Mutations in a nanobody against a Rhodobacterales peptidase M16 N-terminal domain-containing protein

Target sequence: MSLNQTTLPNGFRIVTEHMEGLASSAIGVWVNAGARHETPQQNGIAHFLEHMAFKGTATRSSLQIAEAIEDVGGYINAYTSREVTAYYARVLENDVALGLDVIADILRNPVLDPSEVEVERGVILQEIGQALDTPDDVIFDWLQEQAYPDQPIGRTILGPSERVSAFSRDDLKLFIADHYGPEQMILSAAGAVDHDKIVKLAETLFGDMPSKKLYQVDSARFGGGEFRQVKKLYRSNLRLRFGRRHVLTAVPRDPRKPRPLLHDFRPSRRLC

Starting nanobody, numbered sequentially: EVQLVESGGGLVQAGGSLRLSCVASGITISNNPMAWYRQPPGNERDWVATIRNGQLKYADSVKGRFTVSRDNAKNTLYLQMNSLEPEDTATYYCWDLYSDIWGQGTLVTVSS

In silico complex, binder last:
Amino acid sequence: MSLNQTTLPNGFRIVTEHMEGLASSAIGVWVNAGARHETPQQNGIAHFLEHMAFKGTATRSSLQIAEAIEDVGGYINAYTSREVTAYYARVLENDVALGLDVIADILRNPVLDPSEVEVERGVILQEIGQALDTPDDVIFDWLQEQAYPDQPIGRTILGPSERVSAFSRDDLKLFIADHYGPEQMILSAAGAVDHDKIVKLAETLFGDMPSKKLYQVDSARFGGGEFRQVKKLYRSNLRLRFGRRHVLTAVPRDPRKPRPLLHDFRPSRRLC
Amino acid sequence: EVQLVESGGGLVQAGGSLRLSCVASGITISNNPMAWYRQPPGNERDWVATIRNGQLKYADSVKGRFTVSRDNAKNTLYLQMNSLEPEDTATYYCWDLYSDIWGQGTLVTVSS
């Protein structure tokens, strides 16, 4: 087993671990942008953006995003934490290029359709309502805010309802412009992977992202911790049931019906 | 069998034009991300152009002179090369991102 690392000229990083005897690969991109990177006015926007990344790109509808991975027997999901937003997939070895192409598409080319923004706003507001009805979660969020008042690390992931109610498409675009730079990204892959092939794919898919030059991504935890999360997701994906994802929809939405909230509400928020 | 076959290379004088073709067999390349690379004699392989998701991107050294296109009905990727310079002398390869297959290359020699 070997750990391999490469940094592209624009600062985009690639970390891989080949695991002998596997036919599948866990792949993903970790963005150093989470709740702690939000201003108070932006609180909840990183999580809102995670929802919106799956709601269509310039070239794929939300259904086509899900079908691209599901049609090859794969799995795609995301989560937002205080430190990162992660977009990841599990695919067979021969589908790694497709999986990375889809992840690149949702990261770089989201349409942020205004009607889908309104639909997902409703979903997230119901998510917030469900969290408020769960006393242990409310107490934990309150303790975080009291421990770190007015500091980035003390912000909740979901954000307050009044901020979520107000986010516009332009607010989402600004957050992408500020926080989705190549220096803030790590592509991590484990299992049936070849480092040189992954580097070539990353050069094609992410290599033309403009560098922010002075951005500093200097945490060893950001690099090493995200790679361990990919390995954990690989092991978890062996046991996860397919289709259990609140931030990815494979089903076209009827705009007159609210999304089901309850059974997708909690997996990505507290116990990562 | 799955393969990409480049053709259309040859000897051309500076300022001339060539059109390279990359014909795919055994796979359908419609809507696939694809690229052209070139390897100058004695040098490493360099990126030339990419077609992906309806977007066309070019290396700075070829912008305005080279054009990539695709004919899905013929399962063929093209590189139109105009205003050729001696520095464009290289073996040109096409690459399909999804299959990770390279062609065998076609040699372009630009004489002064």

All structures and outcomes here are a model's predictions, and none was measured in a laboratory.

Trial 1. T50R changed a CDR2 threonine that only grazed the target's Thr204. Predicted affinity fell sharply from that of the starting design, which remained the baseline. The variant had no reliable placement on the target, so the long, charged side chain may have been hard to accommodate in this design.

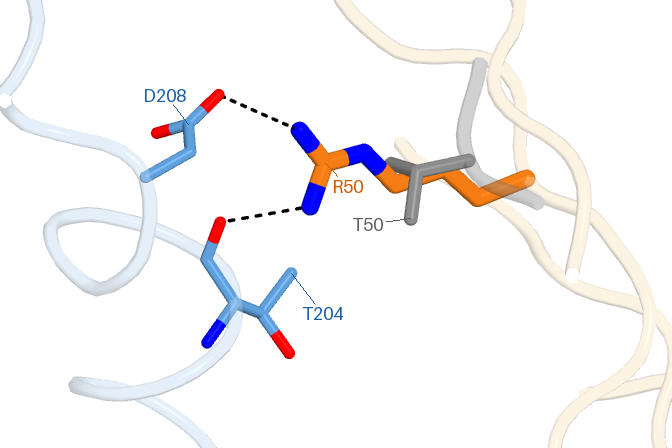
T50R beside target Thr204 and Asp208, with the old side chain gray, the new one orange and target residues blue. Here and below, any dashes link polar atoms that lie close in one sampled model; only those that persist from model to model count as bonds in the text.

Trial 2. Y98N replaced a CDR3 tyrosine that hydrogen-bonded to target Arg60 and Asp101 and lay against Ala97, Leu98 and Asp101. The modelled interface deteriorated severely, and no dependable binding mode emerged. Asparagine can form hydrogen bonds, but probably lacked the reach and broad packing surface of the ring.

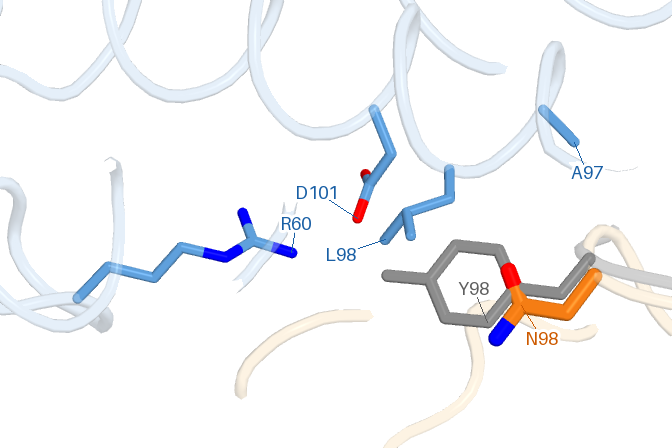
Y98N, overlaid on the baseline pose, with target Arg60, Ala97, Leu98 and Asp101.

Trial 3. K57A + D100Y removed two charges. In CDR2, Lys57 had formed a salt bridge with target Asp208 while sitting near the like-charged Arg108; in CDR3, Asp100 had paired with target Lys197. Predicted affinity increased, and the pair entered the baseline. Ala57 still touched Asp208, and Tyr100 packed against Lys197 and Leu201. Framework Tyr37 gained hydrogen bonds to target Glu203 and the Lys200 backbone, and framework Trp47 met Gly207, although the binder's Tyr98 lost its bond to Arg60. Added packing and relief of repulsion could both have helped, but this trial could not separate them.

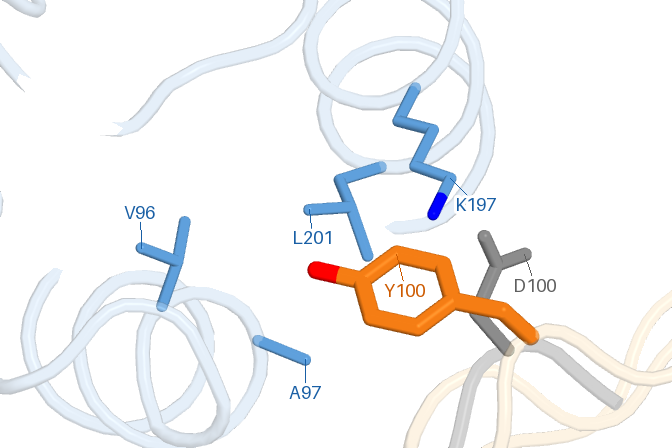
D100Y with target Val96, Ala97, Lys197 and Leu201.

Trial 4. W95H altered a CDR3 tryptophan resting on Lys200, Leu201 and Thr204 of a target helix. The mutation was computed to be strongly unfavorable. The model could not settle on a complex, plausibly because the smaller, more polar ring could not cover that helical face.

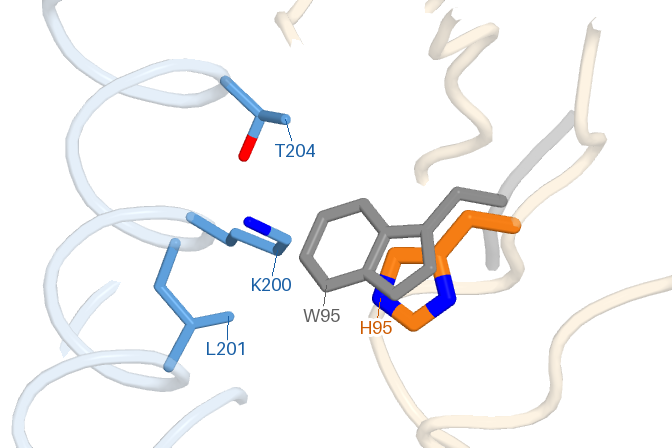
W95H with target Lys200, Leu201 and Thr204.

Trial 5. A35W enlarged a CDR1 alanine that had only marginal contact with target Thr204. Predicted affinity decreased steeply, and the binder's position became uncertain. The space beside the target helix was probably too tight for an indole.

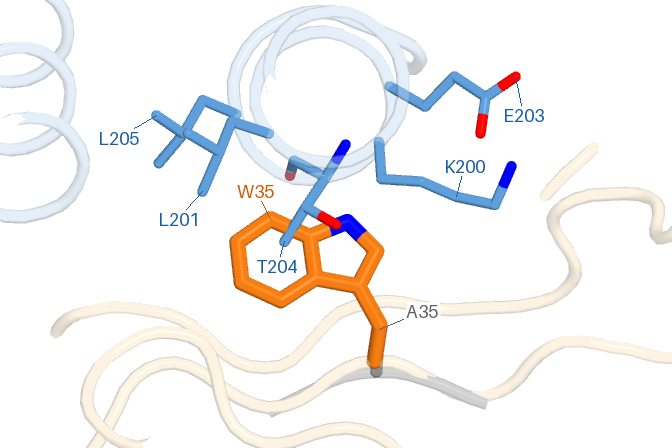
A35W, overlaid on the baseline pose, with target Lys200, Leu201, Glu203, Thr204 and Leu205.

Trial 6. R52F + Y100R changed both CDR2 and CDR3. Arg52, though close to the target's positive Arg60, had made a salt bridge and a backbone hydrogen bond with Asp101 and packed against Leu205. Tyr100 had covered target Lys197 and Leu201. The modelled interface deteriorated greatly, leaving no trustworthy pose. Losing the salt bridge or placing a positive charge near Lys197 could each have been responsible.

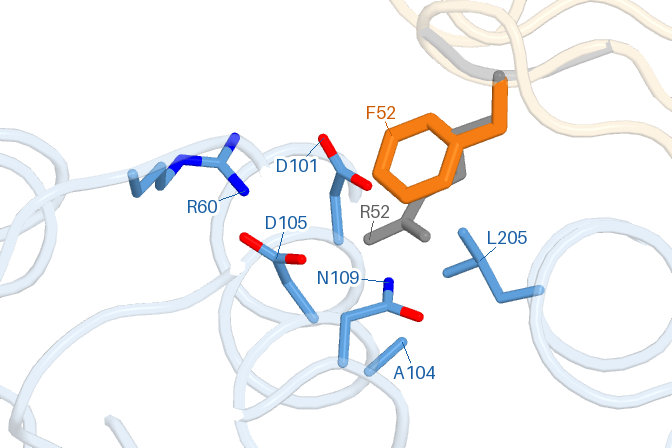
R52F, overlaid on the baseline pose, with target Arg60, Asp101, Ala104, Asp105, Asn109 and Leu205.

Trial 7. T50R was tried in the baseline carrying Ala57 and Tyr100, where Thr50 packed against target Thr204 and hydrogen-bonded to its backbone. Predicted affinity rose, and Arg50 was carried forward. It kept both contacts and added a salt bridge to target Asp208, despite lying near Arg108. The binder's Tyr100 shifted from Leu201 to Lys200, and Trp47 lost contact with Gly207. Removing Lys57 may have freed Asp208 for a new partner, which would explain the contrast with trial 1.

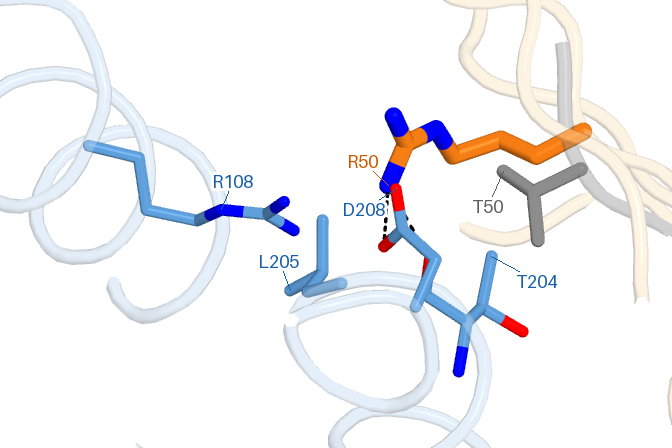
T50R with target Arg108, Thr204, Leu205 and Asp208.

Trial 8. Y100D restored the original aspartate in place of a ring lying against target Lys197 and Lys200. This was computed to be unfavorable, so tyrosine stayed. The salt bridge to Lys197 returned, but the ring's packing disappeared, as did a contact between the binder's Trp47 and target Asp208. Covering the lysines' hydrocarbon stems seemed worth more than an exposed ion pair, suggesting that Tyr100 had contributed in trial 3.

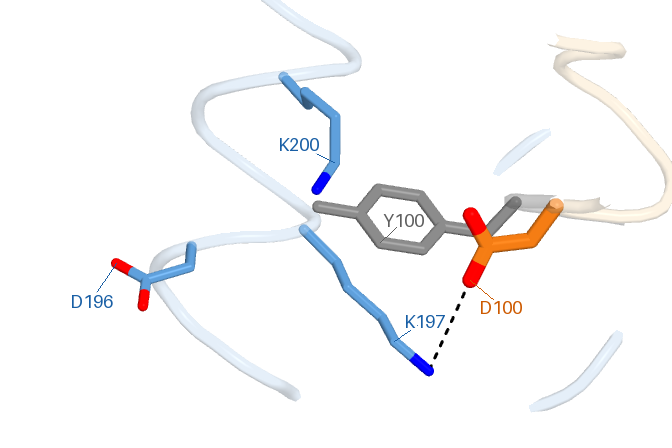
Y100D with target Asp196, Lys197 and Lys200.

Trial 9. R52Y replaced the arginine that paired with target Asp101 and leaned on Leu205. Predicted affinity decreased. Tyr52 touched both residues and hydrogen-bonded to Asp101, but could not form a salt bridge. The binder also lost a hydrogen bond from Tyr37 to Thr204, and packing of Trp47 on Asp208 and Tyr100 on Lys200. A neutral ring was apparently a poor substitute for a positive charge here.

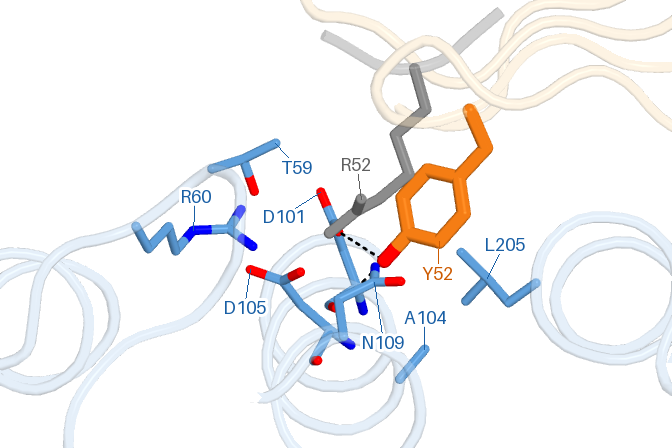
R52Y with target Thr59, Arg60, Asp101, Ala104, Asp105, Asn109 and Leu205.

Trial 10. R52K exchanged the same arginine, with its contacts to target Asp101 and Leu205, for lysine. Predicted affinity was essentially unchanged, and the baseline kept Arg52. Lys52 preserved the salt bridge without packing against Leu205, suggesting that charge mattered more than that contact.

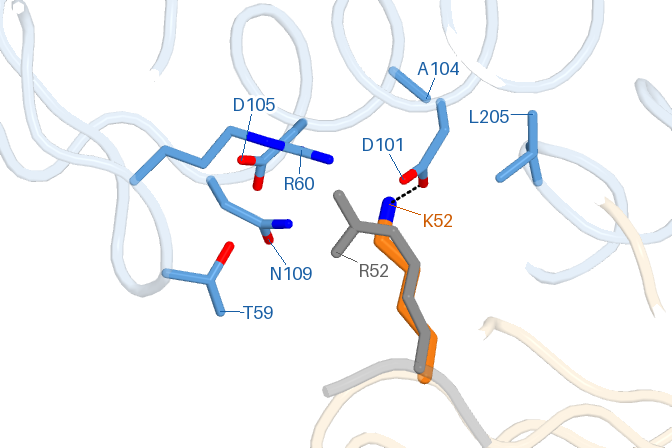
R52K with target Thr59, Arg60, Asp101, Ala104, Asp105, Asn109 and Leu205.

Trial 11. R50K made the same substitution at the arginine that contacted target Thr204 and paired with Asp208 near Arg108. The modelled interface deteriorated, and Arg50 was retained. Lysine reproduced all of these interactions, so the contacts did not explain the difference.

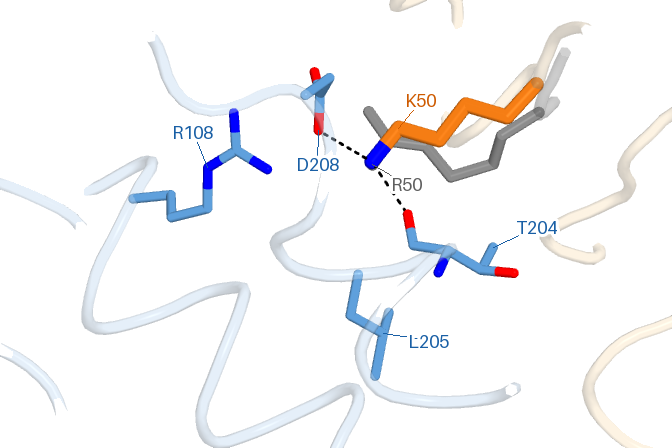
R50K with target Arg108, Thr204, Leu205 and Asp208.

Trial 12. Y98E put an acid in place of the tyrosine that packed against target Ala97, Leu98 and Asp101 and hydrogen-bonded to the last. Predicted affinity fell a long way, with no credible arrangement of the two chains. Glutamate gave up the aromatic surface and was probably also repelled by Asp101.

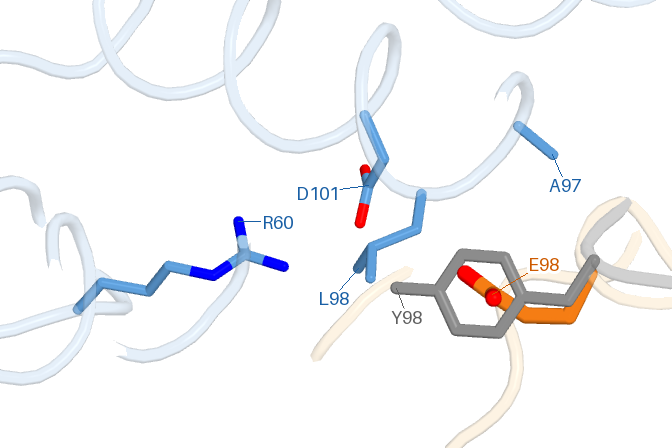
Y98E, overlaid on the baseline pose, with target Arg60, Ala97, Leu98 and Asp101.

Trial 13. Y98R tried the opposite charge against the same target patch of Ala97, Leu98 and Asp101. It was computed to be highly unfavorable, and the pose was again unresolved. Arginine could in principle have paired with Asp101, so the result suggested that the ring's fit mattered more than complementary charge.

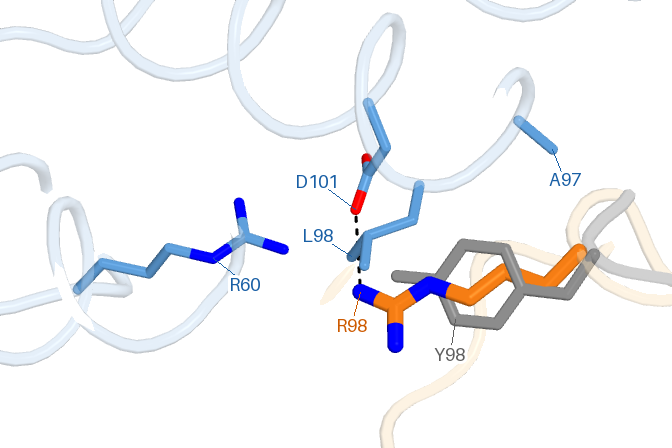
Y98R with target Arg60, Ala97, Leu98 and Asp101.

Trial 14. Y98N was repeated in the Arg50 baseline, where Tyr98 still lay on target Ala97, Leu98 and Asp101. The modelled interface deteriorated drastically, and the binder could not be placed with confidence. The gains since trial 2 had evidently not made the ring dispensable.

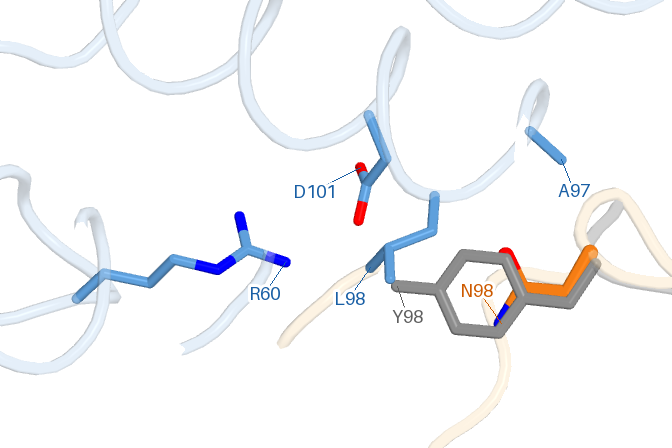
Y98N, overlaid on the baseline pose, with target Arg60, Ala97, Leu98 and Asp101.

Trial 15. R50V substituted a small hydrophobic residue for the arginine that contacted target Thr204 and Asp208 and sat near Arg108. Predicted affinity increased, and Val50 joined the baseline. Valine simply packed against Thr204, while the binder's Arg52 switched its salt bridge from Asp101 to Asp208. Binder Asn53 left Thr59 and hydrogen-bonded to Asp101, Tyr100 regained Leu201, and Tyr37 lost its bond to Thr204. The gain may have come from this rearrangement, which supplied both target aspartates with partners while leaving compact nonpolar packing at position 50.

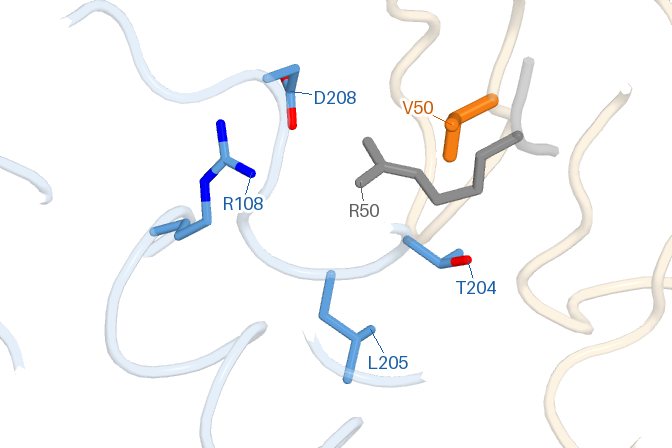
R50V with target Arg108, Thr204, Leu205 and Asp208.

Trial 16. R52Q + Y98F removed a charge and a hydroxyl. Arg52 had paired with target Asp208, near Arg108, and touched Leu205; Tyr98 had packed against target Leu98 and Asp101 and hydrogen-bonded to the latter. Predicted affinity decreased greatly. The binder adopted a different pose, with Gln52 packing against and hydrogen-bonding to target Asn109, and Phe98 making backbone hydrogen bonds with Arg169 and Lys173. Two polar anchors were probably lost together, and neither mutation could be blamed alone.

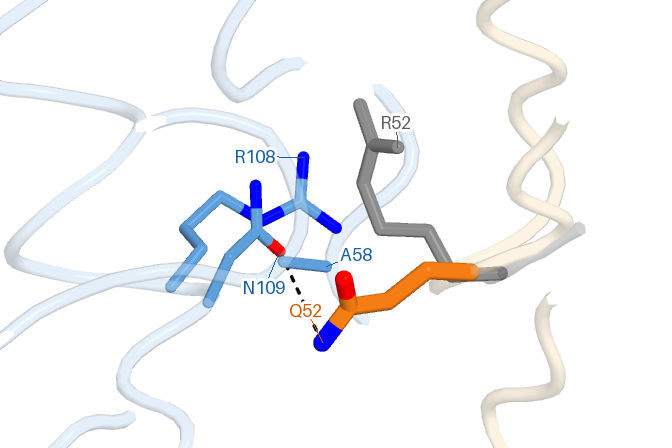
R52Q, with the baseline binder overlaid on the variant's pose, beside target Ala58, Arg108 and Asn109.

Trial 17. V50I + Y98N lengthened the valine touching target Thr204 and replaced the tyrosine on target Leu98 and Asp101. The combination was computed to be very unfavorable and gave no convincing complex. Y98N alone had twice had this effect, so little could be learned about Ile50.

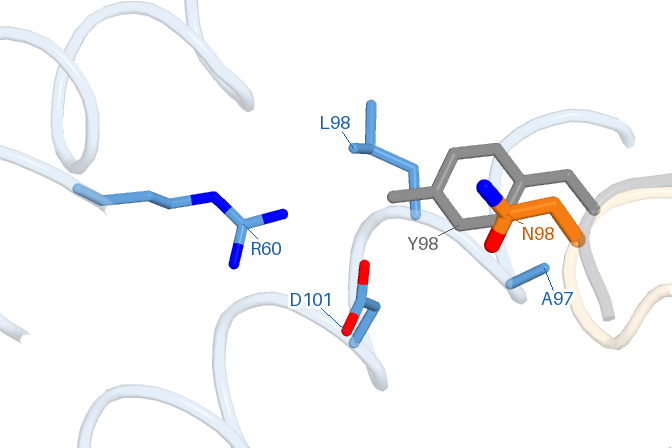
Y98N, overlaid on the baseline pose, with target Arg60, Ala97, Leu98 and Asp101.

The best design came from trial 15 and differed from the start by T50V + K57A + D100Y. Its interface was modelled with confidence, and its predicted affinity was far higher than the starting design's.

Final sequence: EVQLVESGGGLVQAGGSLRLSCVASGITISNNPMAWYRQPPGNERDWVAVIRNGQLAYADSVKGRFTVSRDNAKNTLYLQMNSLEPEDTATYYCWDLYSYIWGQGTLVTVSS

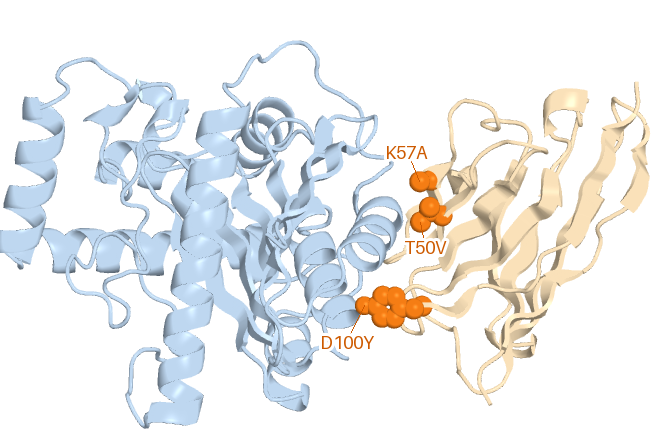
The final complex, with the target pale blue, the binder pale orange and the side chains that differ from the start as orange spheres.

Against this target, the predictions favored aromatic and nonpolar cover for two helical stretches. On the target's Lys197 to Leu205 stretch, they preferred tryptophan to histidine at binder position 95 and tyrosine to aspartate at 100. The binder's Leu97 and Trp102 also packed there but were never varied. On the stretch bearing target Leu98 and Asp101, they favored tyrosine at binder position 98, which offered both a ring and a hydrogen bond.

In CDR2, the predictions favored a positive residue at 52, within reach of target Asp101 or Asp208, and valine at 50 against Thr204. Alanine at 57 was part of the best design but was never tested alone. They argued against bulk at 35, a neutral ring at 52, and asparagine or either charge at 98. Salt bridges were not automatically an advantage: at binder positions 50 and 100, uncharged side chains that packed against the target gave higher predicted affinity.